Mutations in a minibinder designed against D,D-heptose 1,7-bisphosphate phosphatase

A phenylalanine on an accessible strand marked the centre of the site, offering both a backbone for strand pairing and a ring for packing. The target was D,D-heptose 1,7-bisphosphate phosphatase from Betaproteobacteria, possibly a single domain of it. All structures and outcomes described here were computed, and none was measured.

Target sequence: MKLIILDHDGVINYDNNIYTKIPSEWRPIPGSLGAIAHLNQAGYRVVVASNQSCGRKALDMTTFNAINDKMYKAVIQTGGRIDAIFFSPYTNAEEHDCRKSVIMMFEEIAQRFATDLKDVPTIGDVLRYLQAAEAVGAAPTMVLTGKGKKTRTTIGLPKSTRIFADLATVVDTLTKCV

Starting binder, 77 residues: MRRSPFFAFVLWQPRDDPRTVELEVSPGVPNTPEFREFFRDLLSRLARNSRVRLRSPGDGNEEIIRFIEEVLRELRR

Predicted starting complex, target first:
């Protein structure tokens, strides 16, 4: 079984507001929706595991619904599909709790797909996501979209992290025939 | 406390039924006004373009599951 785990903000869509999400400002990063369709065609199970609430003060859960609805519809309109969306509306003020939450979300994915996450590409643009991927034995994969350029220079980046310009570039690499 | 799970739900899209979305509610999600509003809004959005089906059996979340079932019935009227 081929499995890939995607963060939402900075990977699939632009992350334009660090304090409050505004659904009308949701926009896909160029090539990201097509990349999801290419993953489907290549036989990947595509899972979105979103850590949208970490580091935010207070989040309106119905705002998350509106944003996820935009993503879901945009993916379908381009002929793609997302096999599963794992969503947590819970907020955490502390960074170590946020990373722990991401680790536990990845463990829930492993359980439901009845697989370990070894070598599973796990795509993120922030340090806590990439560290969580390493912690569960996945393959931390960083994109330079979103906060990725800043994250690239941050102490603590897992040594095994592969770095790509964007999700489309990751998927081009994963789906190339030889 | 606790039983606050690390995720509230999973949305599944079955390969053999592309117009269906399956909702899995996490164990221990409480029946609070905030979660009732959240799931009512979620279900209303999903039902516009998809058949929505519950995937999870009850597991410490039976009260919110009953609320979700009632909302789904209302949306089919």
């Amino acid at each position: 079984m081929k499995l890939i785990i995607l963060d939402h903000d900075g990977v699939i869509n632009y992350d334009n507001n660090i304090y409050t999400k505004i659904p009308s400002e949701w926009r896909p990063i160029p090539g990201s929706l097509g990349a999801i369709a290419h993953l489907n065609q290549a036989g990947y199970r595509v899972v979105v595991a979103s850590n949208q609430s970490c580091g935010r003060k207070a989040l309106d859960m119905t705002t998350f619904n509106a944003i996820n609805d935009k993503m879901y519809k945009a993916v379908i309109q381009t002929g793609g599909r997302i096999d599963a969306i794992f969503f947590s509306p819970y907020t955490n003020a502390e960074e170590h709790d946020c990373r722990k939450s991401v680790i536990m979300m990845f463990e829930e994915i492993a359980q439901r797909f009845a697989t370990d996450l070894k070598d599973v590409p796990t795509i993120g643009d922030v340090l806590r996501y990439l560290q969580a991927a390493e912690a569960v034995g996945a393959a931390p994969t960083m994109v330079l979209t979103g906060k990725g350029k800043k994250t690239r220079t941050t102490i603590g980046l897992p040594k095994s992290t592969r770095i790509f310009a964007d999700l489309a570039t990751v998927v081009d690499t994963l789906t190339k025939c030889v | 406390m606790r039983r606050s799970p690390f995720f509230a739900f999973v949305l599944w899209q079955p390969r053999d039924d592309p117009r269906t979305v399956e909702l899995e509610v996490s164990p221990g999600v409480p029946n609070t006004p905030e979660f009732r509003e959240f799931f009512r809004d979620l279900l209303s959005r999903l039902a516009r373009n998809s058949r929505v089906r519950l995937r999870s059996p009850g597991d410490g979340n039976e009260e919110i599951i009953r609320f979700i079932e009632e909302v789904l019935r209302e949306l089919r009227r």

The binder's first strand paired with target Ile85 and Phe87, the central phenylalanine, while its first helix lay against the target helix bearing Met61, Asn65 and Asp69. Each mutant was made from and compared with the baseline, the best design up to that point. All mutations were in the binder.

Ser4Arg was predicted to be neutral for binding. Neither side chain held a steady target contact from this loop position, so the added charge apparently found no lasting partner. It was not kept.

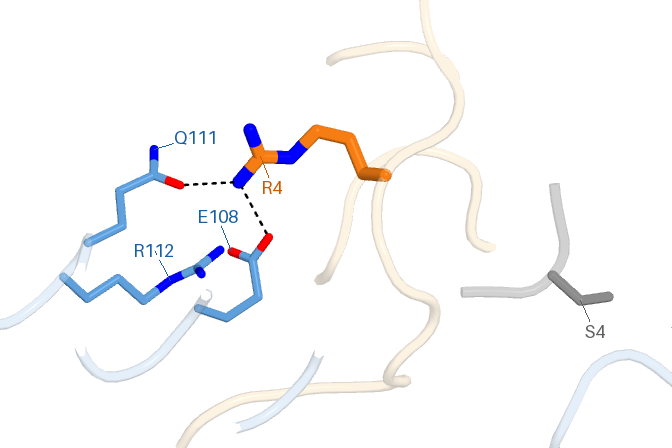
Ser4Arg near target Glu108, Gln111 and Arg112, with the old binder laid onto the new pose, the old side chain gray, the new one orange and target residues blue. The close-ups each come from a single predicted structure, whose polar contacts are dashed; only those that persist from model to model count as bonds in the text.

Phe38Tyr was predicted to bind more loosely than the baseline and was dropped. Both rings packed from the helix against target Met61, Asn65 and Phe87, and tyrosine added a hydrogen bond to Asn65. Burying a hydroxyl may have cost more than that bond returned, although binder Phe7 also lost contact with target Phe86 and Arg112.

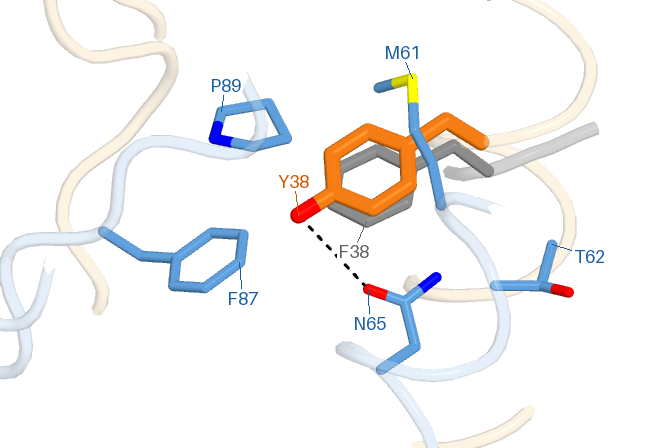
Phe38Tyr with target Met61, Thr62, Asn65, Phe87 and Pro89.

The computed call for Phe7His was a loss, and it was discarded. In the loop before the first strand, phenylalanine had packed on target Phe86, Glu108 and Arg112. Histidine exchanged Arg112 for Phe87, and its smaller, more polar ring probably covered this surface less well.

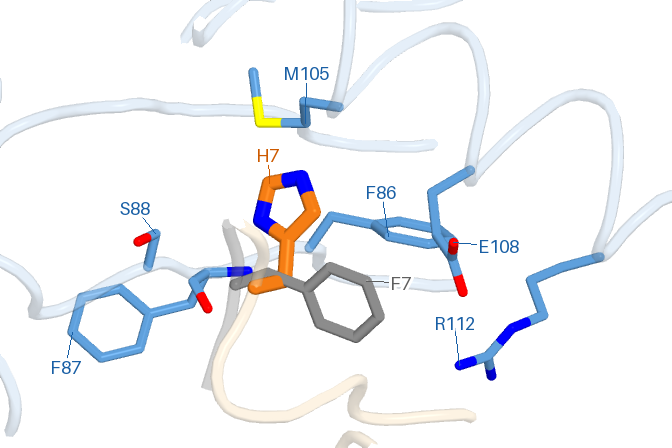
Phe7His with target Phe86, Phe87, Ser88, Met105, Glu108 and Arg112.

Against the baseline, Arg45Ala ranked lower for predicted binding and was set aside. The arginine had reached from the binder helix across target Asn65, Ala66 and Asp69, forming a salt bridge with the last. Alanine only grazed Asp69, and binder Asp41 lost its hydrogen bond to target Asn65. Length and charge were removed together, so either could have mattered.

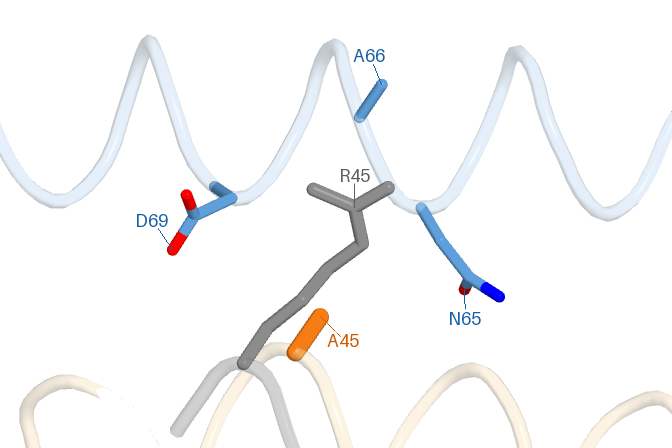
Arg45Ala with target Asn65, Ala66 and Asp69.

With Gln13Tyr, predicted binding went up. Just past the first strand, glutamine had packed on target Arg81. Tyrosine kept the main-chain hydrogen bonds to Arg81 and Asp83 but packed on Tyr72, Asp83 and Ile85, suggesting that a broad ring suited this partly hydrophobic patch. Binder Arg15 also gained a salt bridge with target Asp83. This mutant became the baseline.

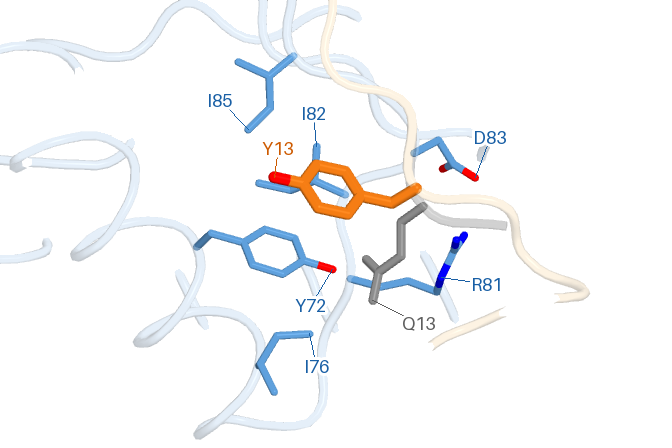
Gln13Tyr with target Tyr72, Ile76, Arg81, Ile82, Asp83 and Ile85.

Taken on its own, Asp41His appeared neutral in the prediction. Histidine preserved this helix position's packing on target Thr62 but gave up the hydrogen bond to Asn65, which therefore seemed dispensable. Asp41 was retained.

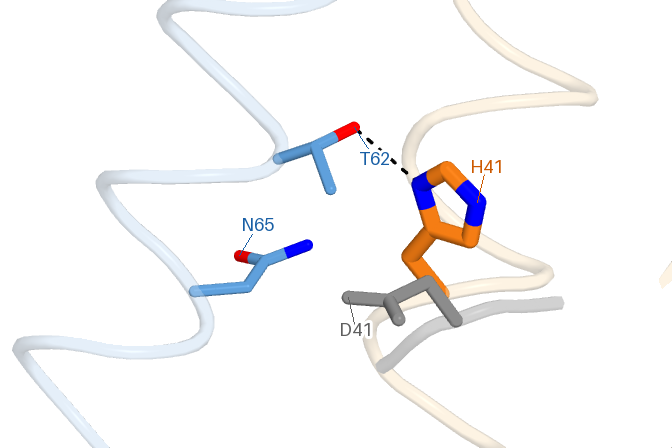
Asp41His with target Thr62 and Asn65.

Glu34Ile also amounted to a neutral change in modelled binding and was not adopted. Glutamate had only brushed target Met61 from the helix, and isoleucine only brushed Ala58 and Met61. The position was probably too peripheral for a hydrophobic side chain to bury much surface.

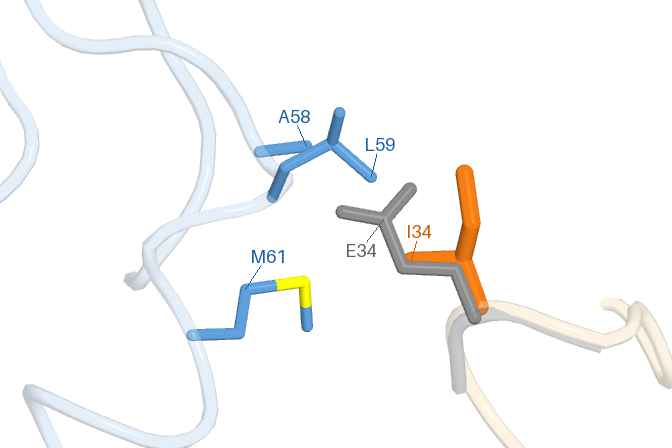
Glu34Ile with target Ala58, Leu59 and Met61.

Tyr13Ser was expected to bind more loosely than the baseline. Serine kept the main-chain bonds and formed hydrogen bonds to target Tyr72 and the backbone of Ile82, but the packing on Tyr72, Asp83 and Ile85 disappeared. The polar contacts apparently could not replace the ring, and Tyr13 stayed.

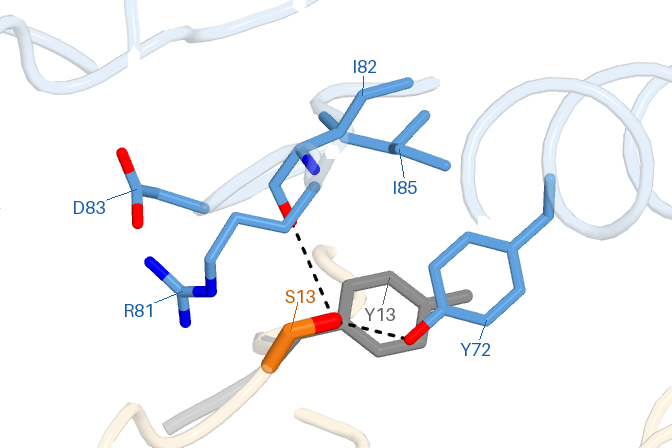
Tyr13Ser with target Tyr72, Arg81, Ile82, Asp83 and Ile85.

For Phe38Ile, the computed call was no change. Isoleucine still packed on target Met61 but lost the packing and main-chain hydrogen bond with Asn65. New contacts elsewhere, including binder Phe6 with target Met105 and binder Phe9 with target Pro89, may have compensated. Together with the tyrosine result, this suggested that nonpolar character mattered more here than a ring. Phe38 was retained.

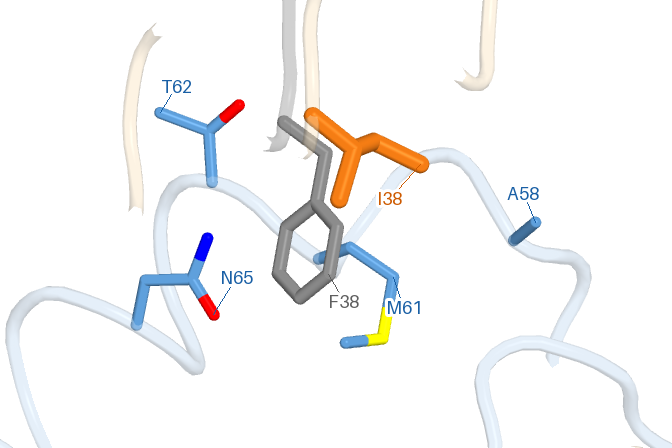
Phe38Ile with target Ala58, Met61, Thr62 and Asn65.

Compared with the baseline, Leu11Phe ranked lower for predicted binding and was dropped. This strand residue kept its backbone pairing with target Ile85, and the ring added packing on Phe64 and Ile85. The contacts did not explain the decline, though crowding beside the paired strands was possible.

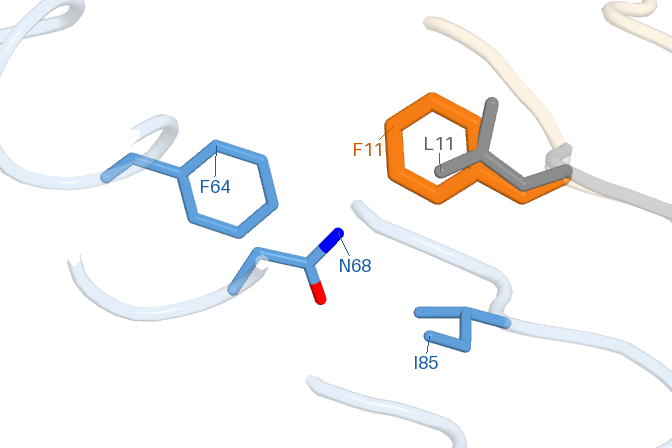
Leu11Phe with target Phe64, Asn68 and Ile85.

With Phe6His, modelled binding rose. Phenylalanine had packed from the loop on target Ser101 and Met104. Histidine packed on Met104, Met105 and Glu108 and hydrogen-bonded to the backbone of Met104, while its own main chain bonded to Ser88. A ring able both to pack and to hydrogen-bond plausibly suited this mixed surface. The mutant, which still carried Tyr13, became the baseline.

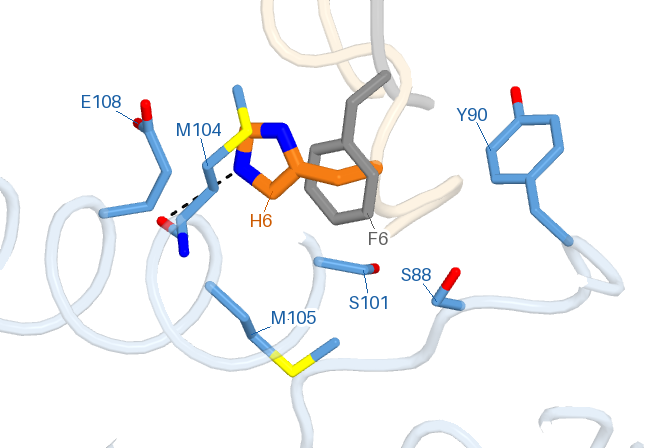
Phe6His with target Ser88, Tyr90, Ser101, Met104, Met105 and Glu108.

Phe7His, now made beside His6, appeared to disfavor binding in the model and was again discarded. Both rings packed on target Ser88 and Glu108, so the contacts offered no clear explanation. The repeated result nevertheless suggested a preference for the more hydrophobic ring at this position.

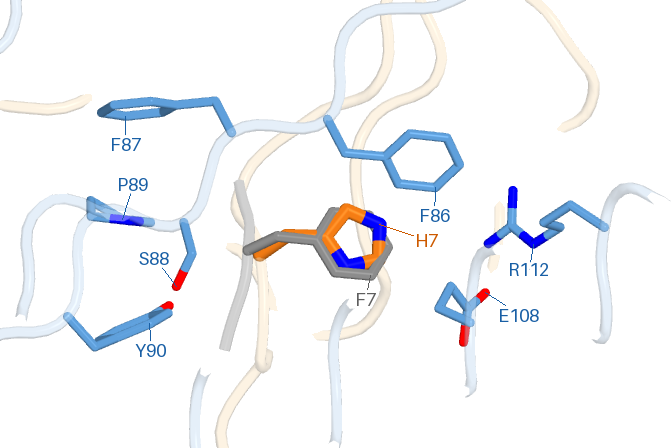
Phe7His with target Phe86, Phe87, Ser88, Pro89, Tyr90, Glu108 and Arg112.

Ala8Gln was neutral for predicted binding and was not kept. Alanine had paired its backbone with target Phe87 and packed on Pro89, whereas glutamine lost both contacts and lay against Met105 and Glu108. The main-chain bond to target Ser88 passed from binder His6 to Phe7, suggesting a local rearrangement whose gains and losses cancelled.

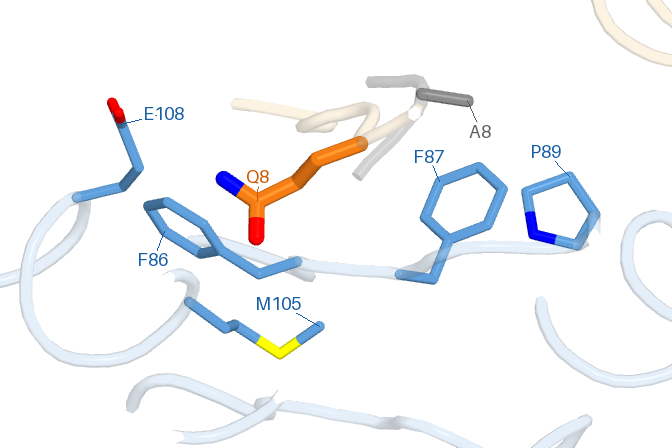
Ala8Gln with target Phe86, Phe87, Pro89, Met105 and Glu108.

Phe35Asn was predicted to be a looser binder than the baseline. Phenylalanine had packed from the helix on target Met61 and Tyr90, while asparagine scarcely reached Met61. A short polar side chain probably left this hydrophobic surface uncovered, and Phe35 was retained.

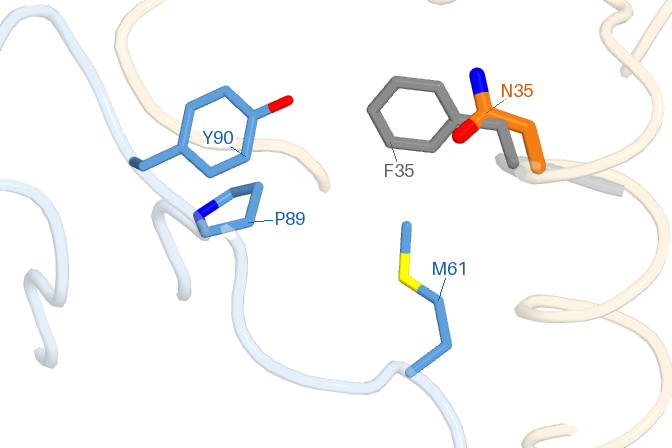
Phe35Asn with target Met61, Pro89 and Tyr90.

The computed call for Tyr13His was a loss, so Tyr13 stayed. Histidine kept the main-chain bonds and the packing on target Tyr72, and added a hydrogen bond to the backbone of Ile82, but it did not pack on Ile85. Glutamine and serine had also lacked that contact, which pointed to reach toward Ile85 as a likely advantage of tyrosine.

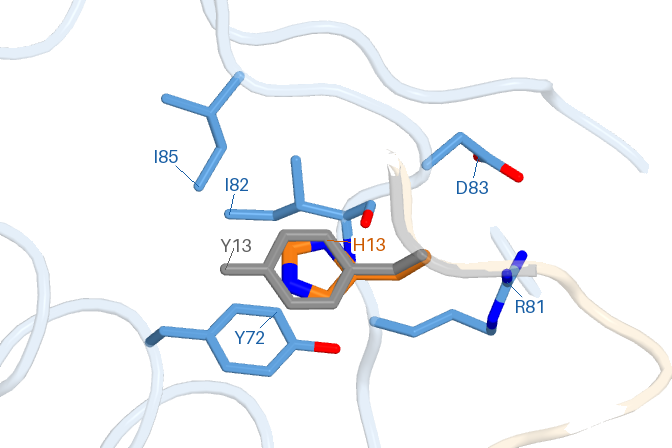
Tyr13His with target Tyr72, Arg81, Ile82, Asp83 and Ile85.

Set against the baseline, Asn49Phe ranked lower for predicted binding and was not adopted. Asparagine had made only glancing contact from the helix with target Lys73. Phenylalanine packed on Tyr72, and binder Arg45 and Arg48 gained salt bridges with target Asp69. These seemingly favorable contacts did not account for the result.

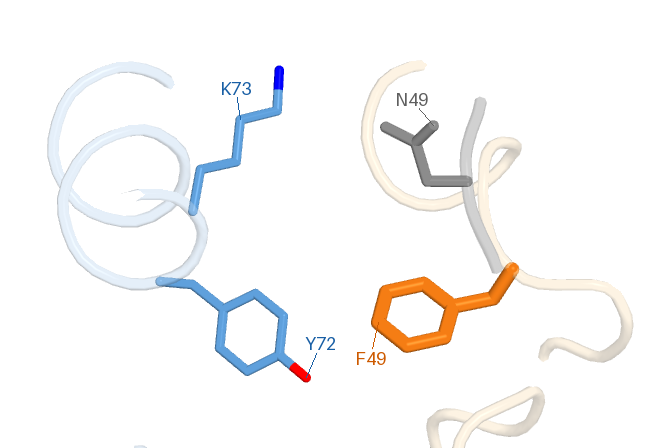
Asn49Phe with target Tyr72 and Lys73.

The best design overall carried Phe6His and Gln13Tyr. It ranked far above the starting binder for predicted binding, and its interface was modelled with confidence.

Final binder: MRRSPHFAFVLWYPRDDPRTVELEVSPGVPNTPEFREFFRDLLSRLARNSRVRLRSPGDGNEEIIRFIEEVLRELRR

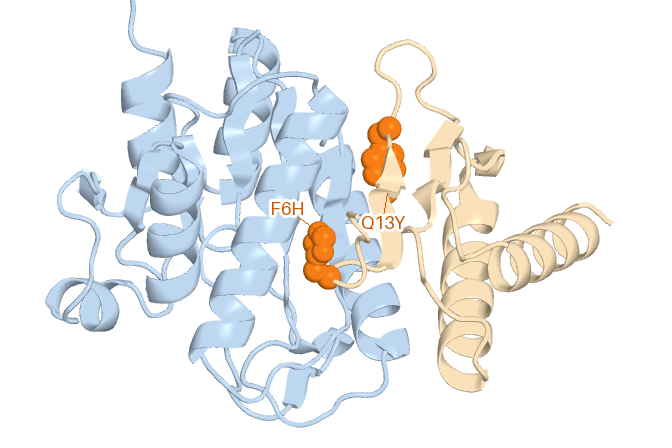
The whole final complex, with the target pale blue, the binder pale orange and the side chains that differ from the start shown as orange spheres.

Overall, the predictions favored a binder strand paired with target Ile85 and Phe87, with well-matched rings at either end. Binder position 13 did best with tyrosine spanning target Tyr72 and Ile85. Position 6 favored histidine, which packed against the target helix and bonded to the Met104 backbone, whereas position 7 favored phenylalanine. Binder Trp12, packed on target Ala84, Phe86, Arg112 and Phe113, and binder Glu24, salt-bridged to target Arg112, also contributed contacts but were never varied.

Along the binder helix, the predictions favored phenylalanine at position 35 and a nonpolar residue at 38, both against target Met61, and a long arginine at 45 reaching target Asp69. Positions 4, 8, 34 and 41 tolerated the substitutions tried, without benefit. The changes to avoid were smaller or more polar residues at 7, 13 and 35, alanine at 45, tyrosine at 38, and phenylalanine at 11 or 49. Added hydrogen bonds or packing did not by themselves ensure better predicted binding.